A minibinder and its variants against a Vibrio MutT/nudix family protein

The starting design is a 63-residue helical minibinder that lays its second helix against a helix and neighbouring loops of a MutT/nudix family protein from Vibrio. All structures and binding outcomes here are computed, and none is an experimental measurement.

Target sequence: MKHLATSVDPVVQAQKDFQTQVRLASRAIVLNKQNEVLALYTDRFDDYSLPGGGLRKGEDPIVGMIRELQEETGARNVHNIQPLGIYEEFRPQGTEVGQVVHMVSYCYACKVDDQLRKPTPEDYEIQNGSRPVWLDIHQAIAHNEQALMDPSHHGENLERETFLLRLAAKELLI

Starting design: MEGIYKYAKEIAEEKGLTQEEFYQMLQVLIDAELDDTDPNEVAKEYGLEDKADLFEMYKEKAQ

Predicted complex (target, then binder):
């Protein structure tokens, strides 16, 4: 897969020596025929994120993507899977100097059926106030760009998610 | 279920499934786990009702 970007947290960039822990993840960009993206809206952060998450040990990245899509969004019939690339991040792990997480995200575009499995109230509580939504990709980008301008925003993934949304809008629209 | 990927991969190798067939079987198994339902019932939604042997093999491996 091609390299998309590397984001280095300023705290990590200032460190002279550090130890890294590598974490692997998969991310999914799902567009429908109306150029809407399947996103997770988190009430607490007021932002949109892409489905995805950490890979289990030895888990194939596409398998992990499918699992996360079905678990987080209730998506069914994941198909037409296309590799987009690898997004890399270096973040501080906790507050201790010299501990760094190297997050490697395998990013894919795919299609799903328009009908999602309907969540229960229990599912909503488990998702930490996040719910799946279809929304216009340009609206998702604009919303996240406003959130990026707020230095007090607590969503750690916003830079990555907005980058991937911009990439999708540039390269994948019908 | 932690073992879904492991057992599905073993079945795919034993049966010579294509990658597409493997992903379809995986999705049936994951949906069945999420819905707490028999994989053969979920398989109907994927057009895989004639593939019951795959899901019986999974049940045997997951014991």
């Amino acid at each position: 897969m091609k390299h998309l970007a590397t984001s280095v947290d300023p705290v990590v960039q200032a460190q002279k020596d550090f130890q890294t822990q590598v974490r692997l993840a998969s991310r999914a960009i799902v567009l429908n025929k109306q150029n809407e993206v399947l996103a997770l809206y988190t009430d607490r952060f007021d932002d949109y994120s892409l489905p995805g998450g950490g890979l289990r040990k030895g888990e194939d990245p596409i398998v992990g993507m499918i699992r996360e899509l079905q678990e987080e969004t209730g998506a069914r019939n994941v198909h037409n899977i296309q590799p987009l690339g690898i997004y890399e991040e270096f973040r501080p792990q906790g507050t201790e100097v010299g501990q760094v997480v190297h997050m490697v995200s395998y990013c894919y575009a795919c299609k799903v059926d328009d009908q999602l499995r309907k969540p229960t109230p229990e599912d909503y509580e488990i998702q930490n106030g996040s719910r799946p939504v279809w929304l216009d990709i340009h609206q998702a980008i604009a919303h996240n760009e406003q959130a990026l301008m707020d230095p007090s925003h607590h969503g750690e993934n916003l830079e990555r998610e907005t980058f991937l949304l911009r990439l999708a809008a540039k390269e994948l629209l019908i | 279920m932690e073992g879904i990927y492991k057992y599905a991969k073993e079945i795919a190798e034993e049966k010579g499934l294509t990658q597409e067939e493997f992903y379809q079987m995986l999705q049936v198994l994951i949906d069945a786990e999420l819905d707490d339902t028999d994989p053969n019932e979920v398989a109907k939604e994927y057009g895989l009702e004639d593939k019951a042997d795959l899901f019986e093999m999974y049940k045997e491996k997951a014991q």

At one end of the interface, binder Tyr5, Phe22 and Leu26 gather around target Val63, while binder Tyr23 rests against target Ile62, Ile66 and Ile81. In the middle, binder Gln27, Ile30, Asp31 and Leu34 surround target Gln70. At the other end, binder Asp31, Asp35 and Glu45 form salt bridges with target Arg76, Asp35 also reaches target Arg117, and binder Tyr46 meets target Asn77. Each variant is made from, and compared with, the best design so far, called the incumbent.

Variant 1. Which way does predicted affinity move with p.Tyr23Gly?

Result: Sharply downward. Glycine removes the ring that covers the target's isoleucine patch, and no reliable bound arrangement emerges. Its flexibility may also loosen the binder's second helix.

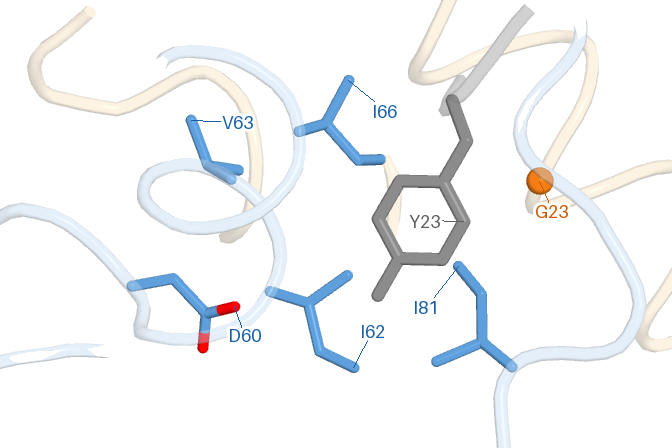
Binder p.Tyr23Gly near target Ile62, Ile66 and Ile81, with the old side chain gray, the new residue orange and target residues blue. These views use one predicted model apiece and draw its polar contacts as dashes; the description keeps to bonds found in a majority of the models.

Variant 2. What's the verdict on p.Tyr5Lys?

Result: Unfavourable, with weaker predicted binding. Tyr5, in the binder's first helix, leans on target Val63, and with lysine the binder's placement becomes uncertain. A flexible, charged chain probably covers valine less well than a ring does.

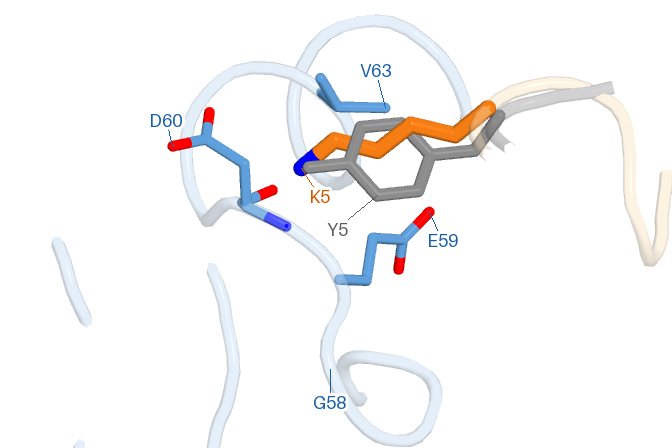
Binder p.Tyr5Lys, overlaid on the incumbent's pose, near target Glu59, Asp60 and Val63.

Variant 3. Is modelled binding preserved, improved or reduced following p.Tyr23Met?

Result: Greatly reduced. The tyrosine's contacts with the target isoleucines give way to an unsettled complex. Methionine is hydrophobic, so that property alone seems insufficient here.

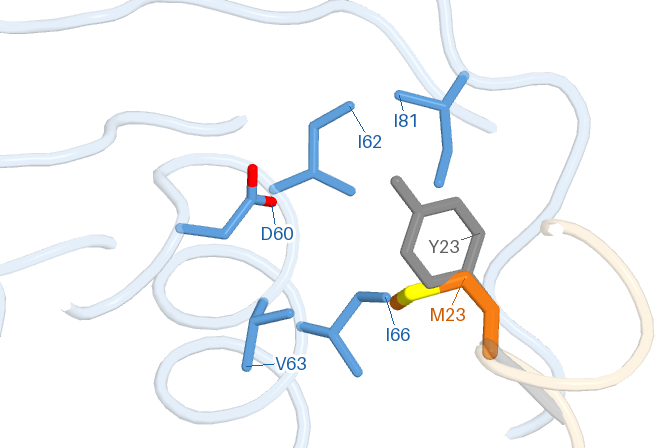
Binder p.Tyr23Met, overlaid on the incumbent's pose, near target Ile62, Ile66 and Ile81.

Variant 4. What is p.Tyr23Ala expected to do to binding?

Result: Likely diminish it severely. A methyl group can hardly span the patch that tyrosine covers, and the binder has no dependable placement. Since alanine favours helices, the missing side chain is a likelier cause than helix instability.

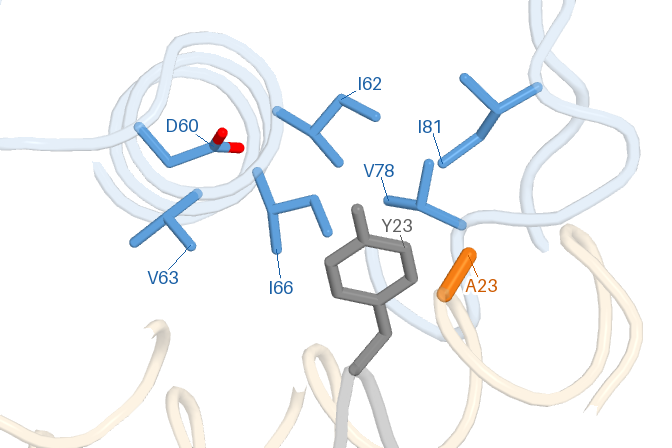
Binder p.Tyr23Ala beside target Ile62, Ile66 and Ile81.

Variant 5. How does predicted affinity change with p.Gln27Val?

Result: Predicted affinity rises substantially, and this variant becomes the incumbent. Binder Gln27 lies against target Ile66, Gln70, Asn77 and Val78, hydrogen bonding to Gln70 and the backbone of Asn77 and Val78. Valine gives up those bonds but stays against Ile66, Asn77 and Val78, suggesting that this spot suits a compact hydrophobic group. Nearby, binder Asp31 loses its salt bridge to target Arg76 and gains a hydrogen bond to the Asn77 backbone.

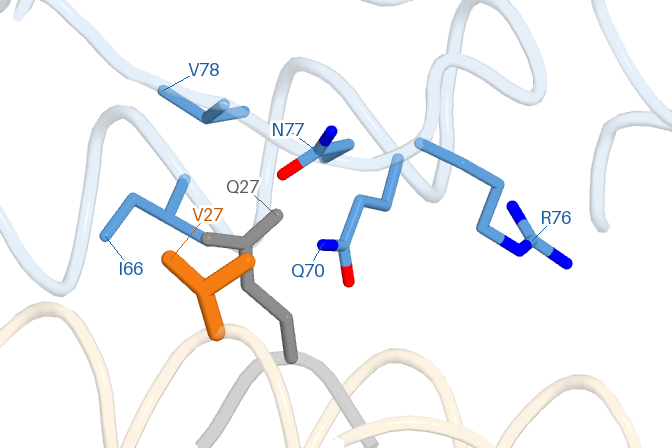
Binder p.Gln27Val among target Ile66, Gln70, Asn77 and Val78.

Variant 6. What's the verdict on p.Tyr23Phe?

Result: Strongly unfavourable for predicted binding. In the new incumbent, binder Tyr23 touches target Asp60 and Ile62 and hydrogen bonds to Asp60. Phenylalanine keeps only the Ile62 contact, which points to the missing hydroxyl as the cause.

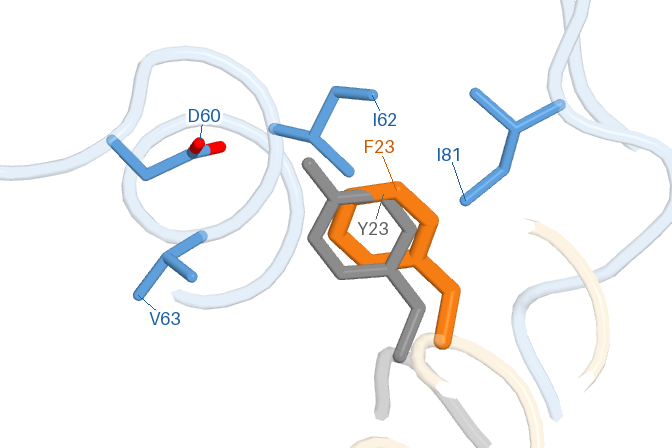
Binder p.Tyr23Phe beside target Asp60 and Ile62.

Variant 7. Does p.Tyr46Met preserve, improve or reduce computed binding?

Result: It reduces it markedly. Both side chains reach target Asn77 from the binder's third helix, but with methionine, binder Val27 loses touch with target Ile66. The cost may therefore be indirect, though the contacts hardly explain its size.

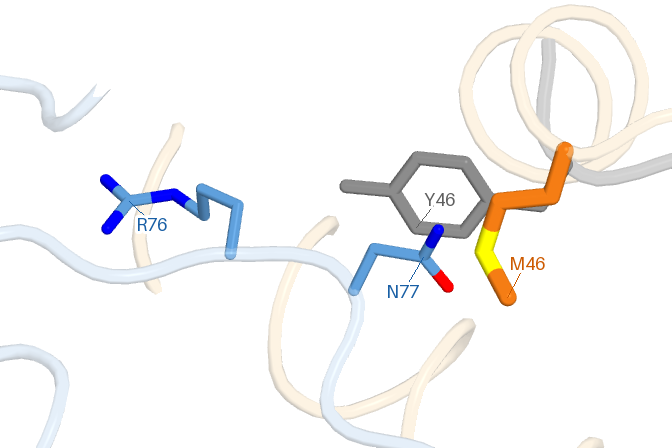
Binder p.Tyr46Met beside target Arg76 and Asn77.

Variant 8. What is p.Asp31Trp expected to do to binding?

Result: Likely weaken it greatly. Binder Asp31 sits against target Arg76 and hydrogen bonds to target Gln70 and the Asn77 backbone. Tryptophan yields no convincing complex, plausibly because it is too bulky for this polar niche.

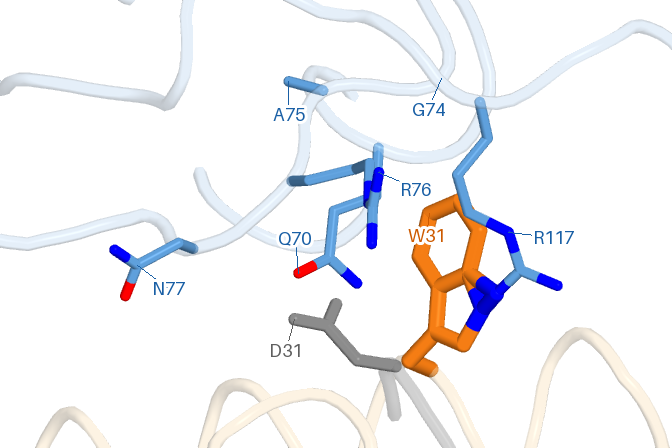
Binder p.Asp31Trp near target Gln70, Arg76 and Asn77.

Variant 9. What happens to predicted affinity with p.Tyr23Trp?

Result: It falls steeply. Where tyrosine meets target Asp60 and Ile62, tryptophan leaves the binder's position in doubt. Its larger ring probably cannot reproduce tyrosine's fit and hydrogen bond geometry.

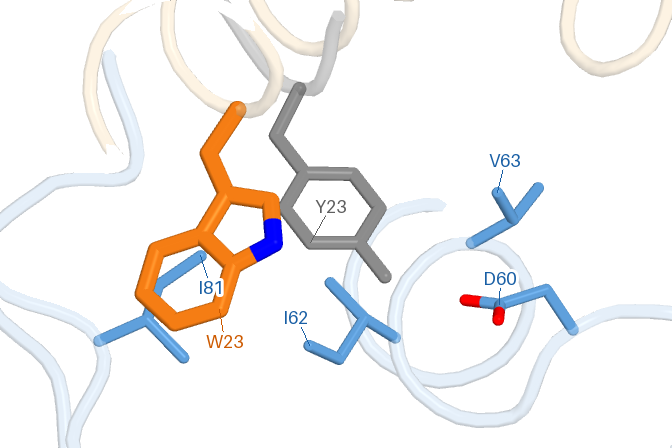
Binder p.Tyr23Trp near target Asp60, Ile62 and Ile81.

Variant 10. Which way does modelled affinity move with p.Asp31His?

Result: Far downward. Aspartate's bonds to target Gln70 and Asn77 give way to an uncertain placement. Even this smaller ring may crowd the site.

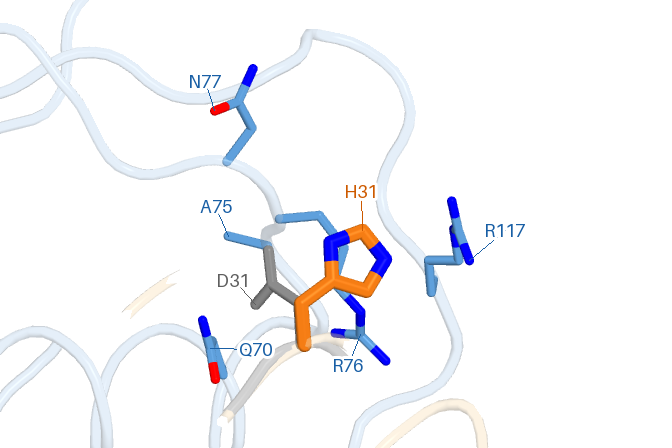
Binder p.Asp31His, overlaid on the incumbent's pose, near target Gln70, Arg76 and Asn77.

Variant 11. What's the verdict on p.Gln19Phe?

Result: Very unfavourable, with much weaker predicted binding. Gln19, in the binder's second helix, has no lasting contact with the target, yet phenylalanine leaves the complex poorly defined. The contacts do not explain why.

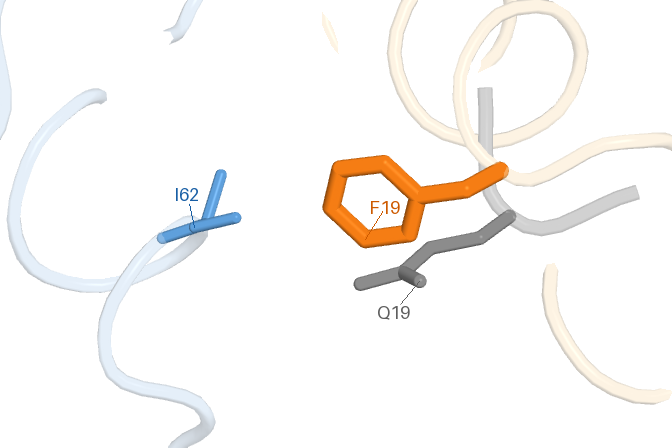
Binder p.Gln19Phe with target Ile62.

Variant 12. Is predicted binding preserved, improved or reduced following p.Asp31Asn?

Result: Heavily reduced. Asparagine is about the size of aspartate, yet no trustworthy arrangement replaces the contacts with target Gln70, Arg76 and Asn77. Perhaps a side chain this large is tolerated beside Arg76 only when negatively charged.

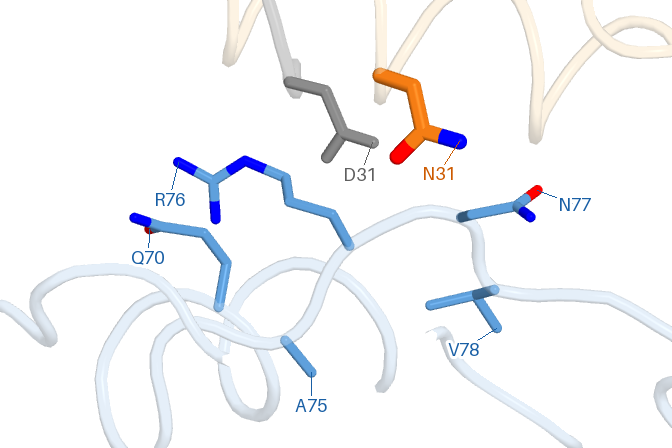
Binder p.Asp31Asn near target Gln70, Arg76 and Asn77.

Variant 13. What is p.Asp31Ser expected to do to binding?

Result: Likely enhance it, and the mutation joins p.Gln27Val in the incumbent. Serine keeps the hydrogen bond to target Gln70 while releasing Arg76 and Asn77. Binder Ile30 gains contact with target Val63, and binder Leu34 with target Glu71, although binder Val27 leaves Asn77. A small polar residue may let the helices settle together, with no charge required.

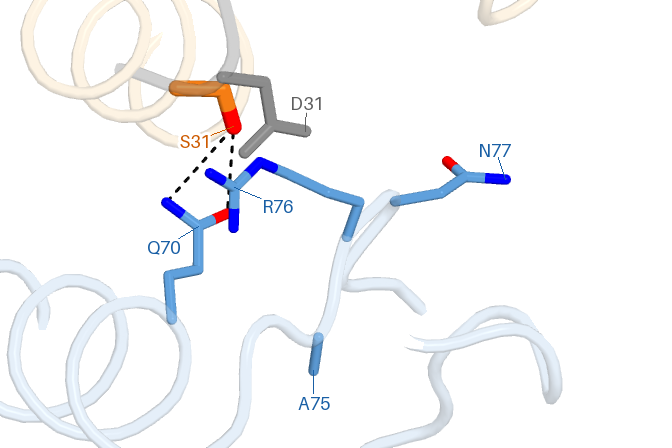
Binder p.Asp31Ser near target Gln70, Arg76 and Asn77.

Variant 14. How does predicted affinity change with p.Asp35Glu?

Result: It holds roughly steady, and the incumbent stays. Binder Asp35 pairs with target Arg76 and Arg117, whereas the longer glutamate engages only Arg117, and binder Glu45 loses its bridge to that arginine. These flexible charged partners seem to tolerate rearrangement.

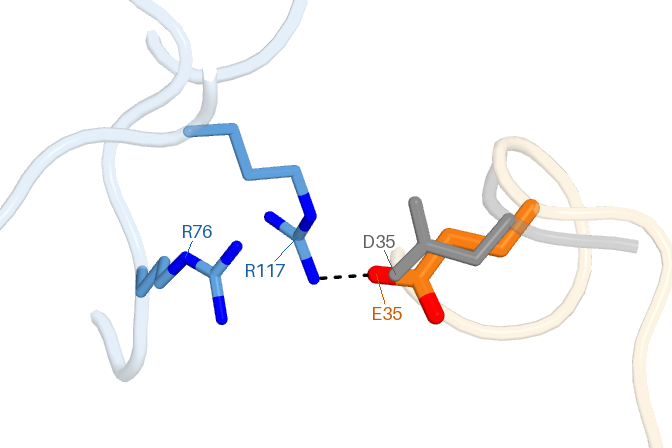
Binder p.Asp35Glu beside target Arg76 and Arg117.

Variant 15. Which way does computed affinity move with p.Ile30Val?

Result: Upward, and the mutation is carried into the incumbent. Valine, a carbon smaller, touches target Val63, Ile66 and Arg67 as isoleucine does. Binder Met1 now reaches Val63, and target Arg76 gains a salt bridge from binder Glu45 and a hydrogen bond from binder Tyr46, while binder Asp35 loses target Arg117. Less bulk may allow a closer overall fit.

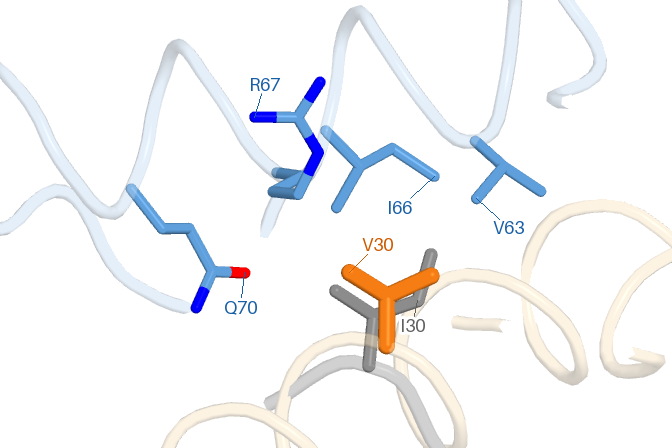
Binder p.Ile30Val among target Val63, Ile66 and Arg67.

Variant 16. What's the verdict on p.Ser31Arg?

Result: Strongly unfavourable for modelled binding. The hydrogen bond to target Gln70 disappears and the binder docks differently, its arginine bonding to the backbone of target Met1 and touching target Ile86. A long, positive side chain probably fits poorly beside target Arg76.

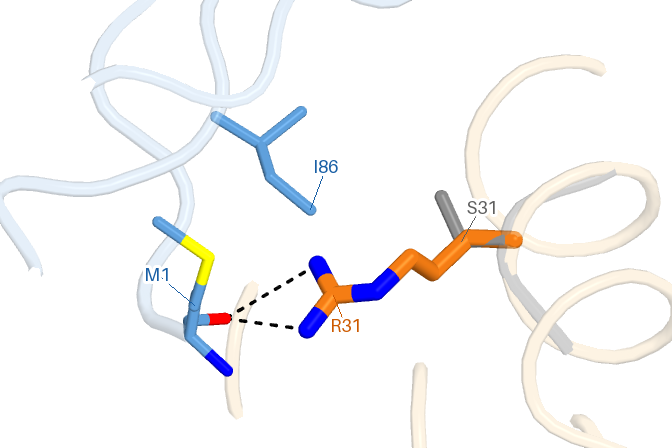
Binder p.Ser31Arg, with the incumbent overlaid on the variant's pose, near target Met1 and Ile86.

Variant 17. Is predicted binding preserved, improved or reduced by p.Tyr46Met in the present incumbent?

Result: Roughly preserved, and the incumbent keeps tyrosine. Tyr46 hydrogen bonds to target Arg76 and the Asn77 backbone, whereas methionine merely grazes target Asn77 and Val78. Binder Glu45 loses Arg76, but binder Asp35 regains target Arg117. The same mutation is costly in variant 7, so p.Asp31Ser + p.Ile30Val may together lessen reliance on this position.

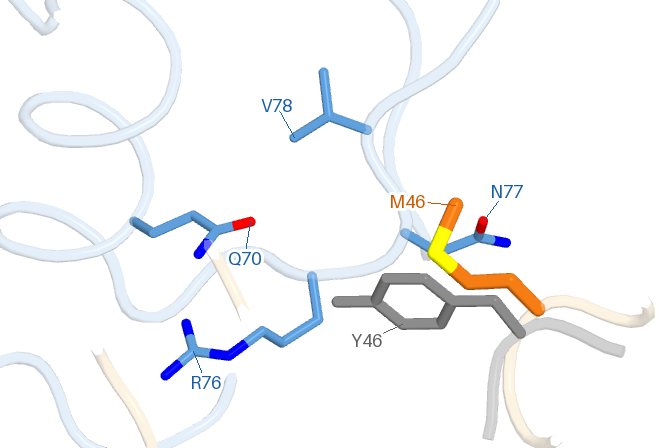
Binder p.Tyr46Met near target Arg76, Asn77 and Val78.

The best design overall is p.Gln27Val + p.Ile30Val + p.Asp31Ser. It is predicted to bind far better than the start, through a confidently modelled interface.

Final design: MEGIYKYAKEIAEEKGLTQEEFYQMLVVLVSAELDDTDPNEVAKEYGLEDKADLFEMYKEKAQ

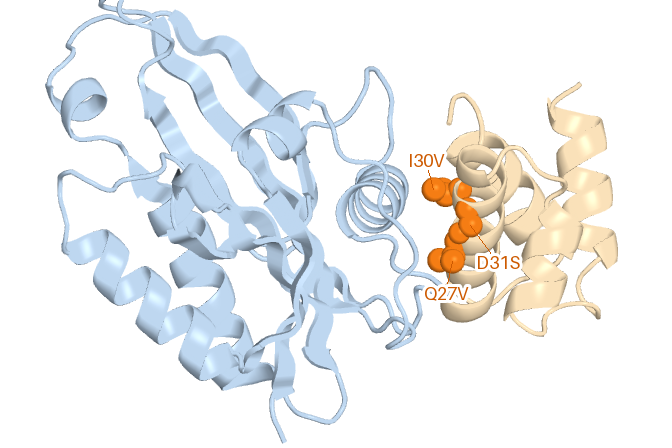
The whole final complex, with the target pale blue, the binder pale orange and the side chains of p.Gln27Val + p.Ile30Val + p.Asp31Ser as orange spheres.

For this target, the predictions favour compact side chains at the centre of the binder's second helix: valine at 27 against target Ile66 and Val78, valine at 30 against target Val63, Ile66 and Arg67, and serine at 31 bonding to target Gln70. They favour tyrosine at binder positions 5 and 23, covering the hydrophobic patch of target Ile62, Val63 and Ile81. Acidic residues at binder positions 35 and 45 complement target Arg76 and Arg117, with either acid serving at 35, and tyrosine is the safer choice at 46.

The predictions disfavour every tested replacement of binder Tyr23, even aromatic ones, along with lysine at 5, phenylalanine at 19, and asparagine, histidine, tryptophan or arginine at 31.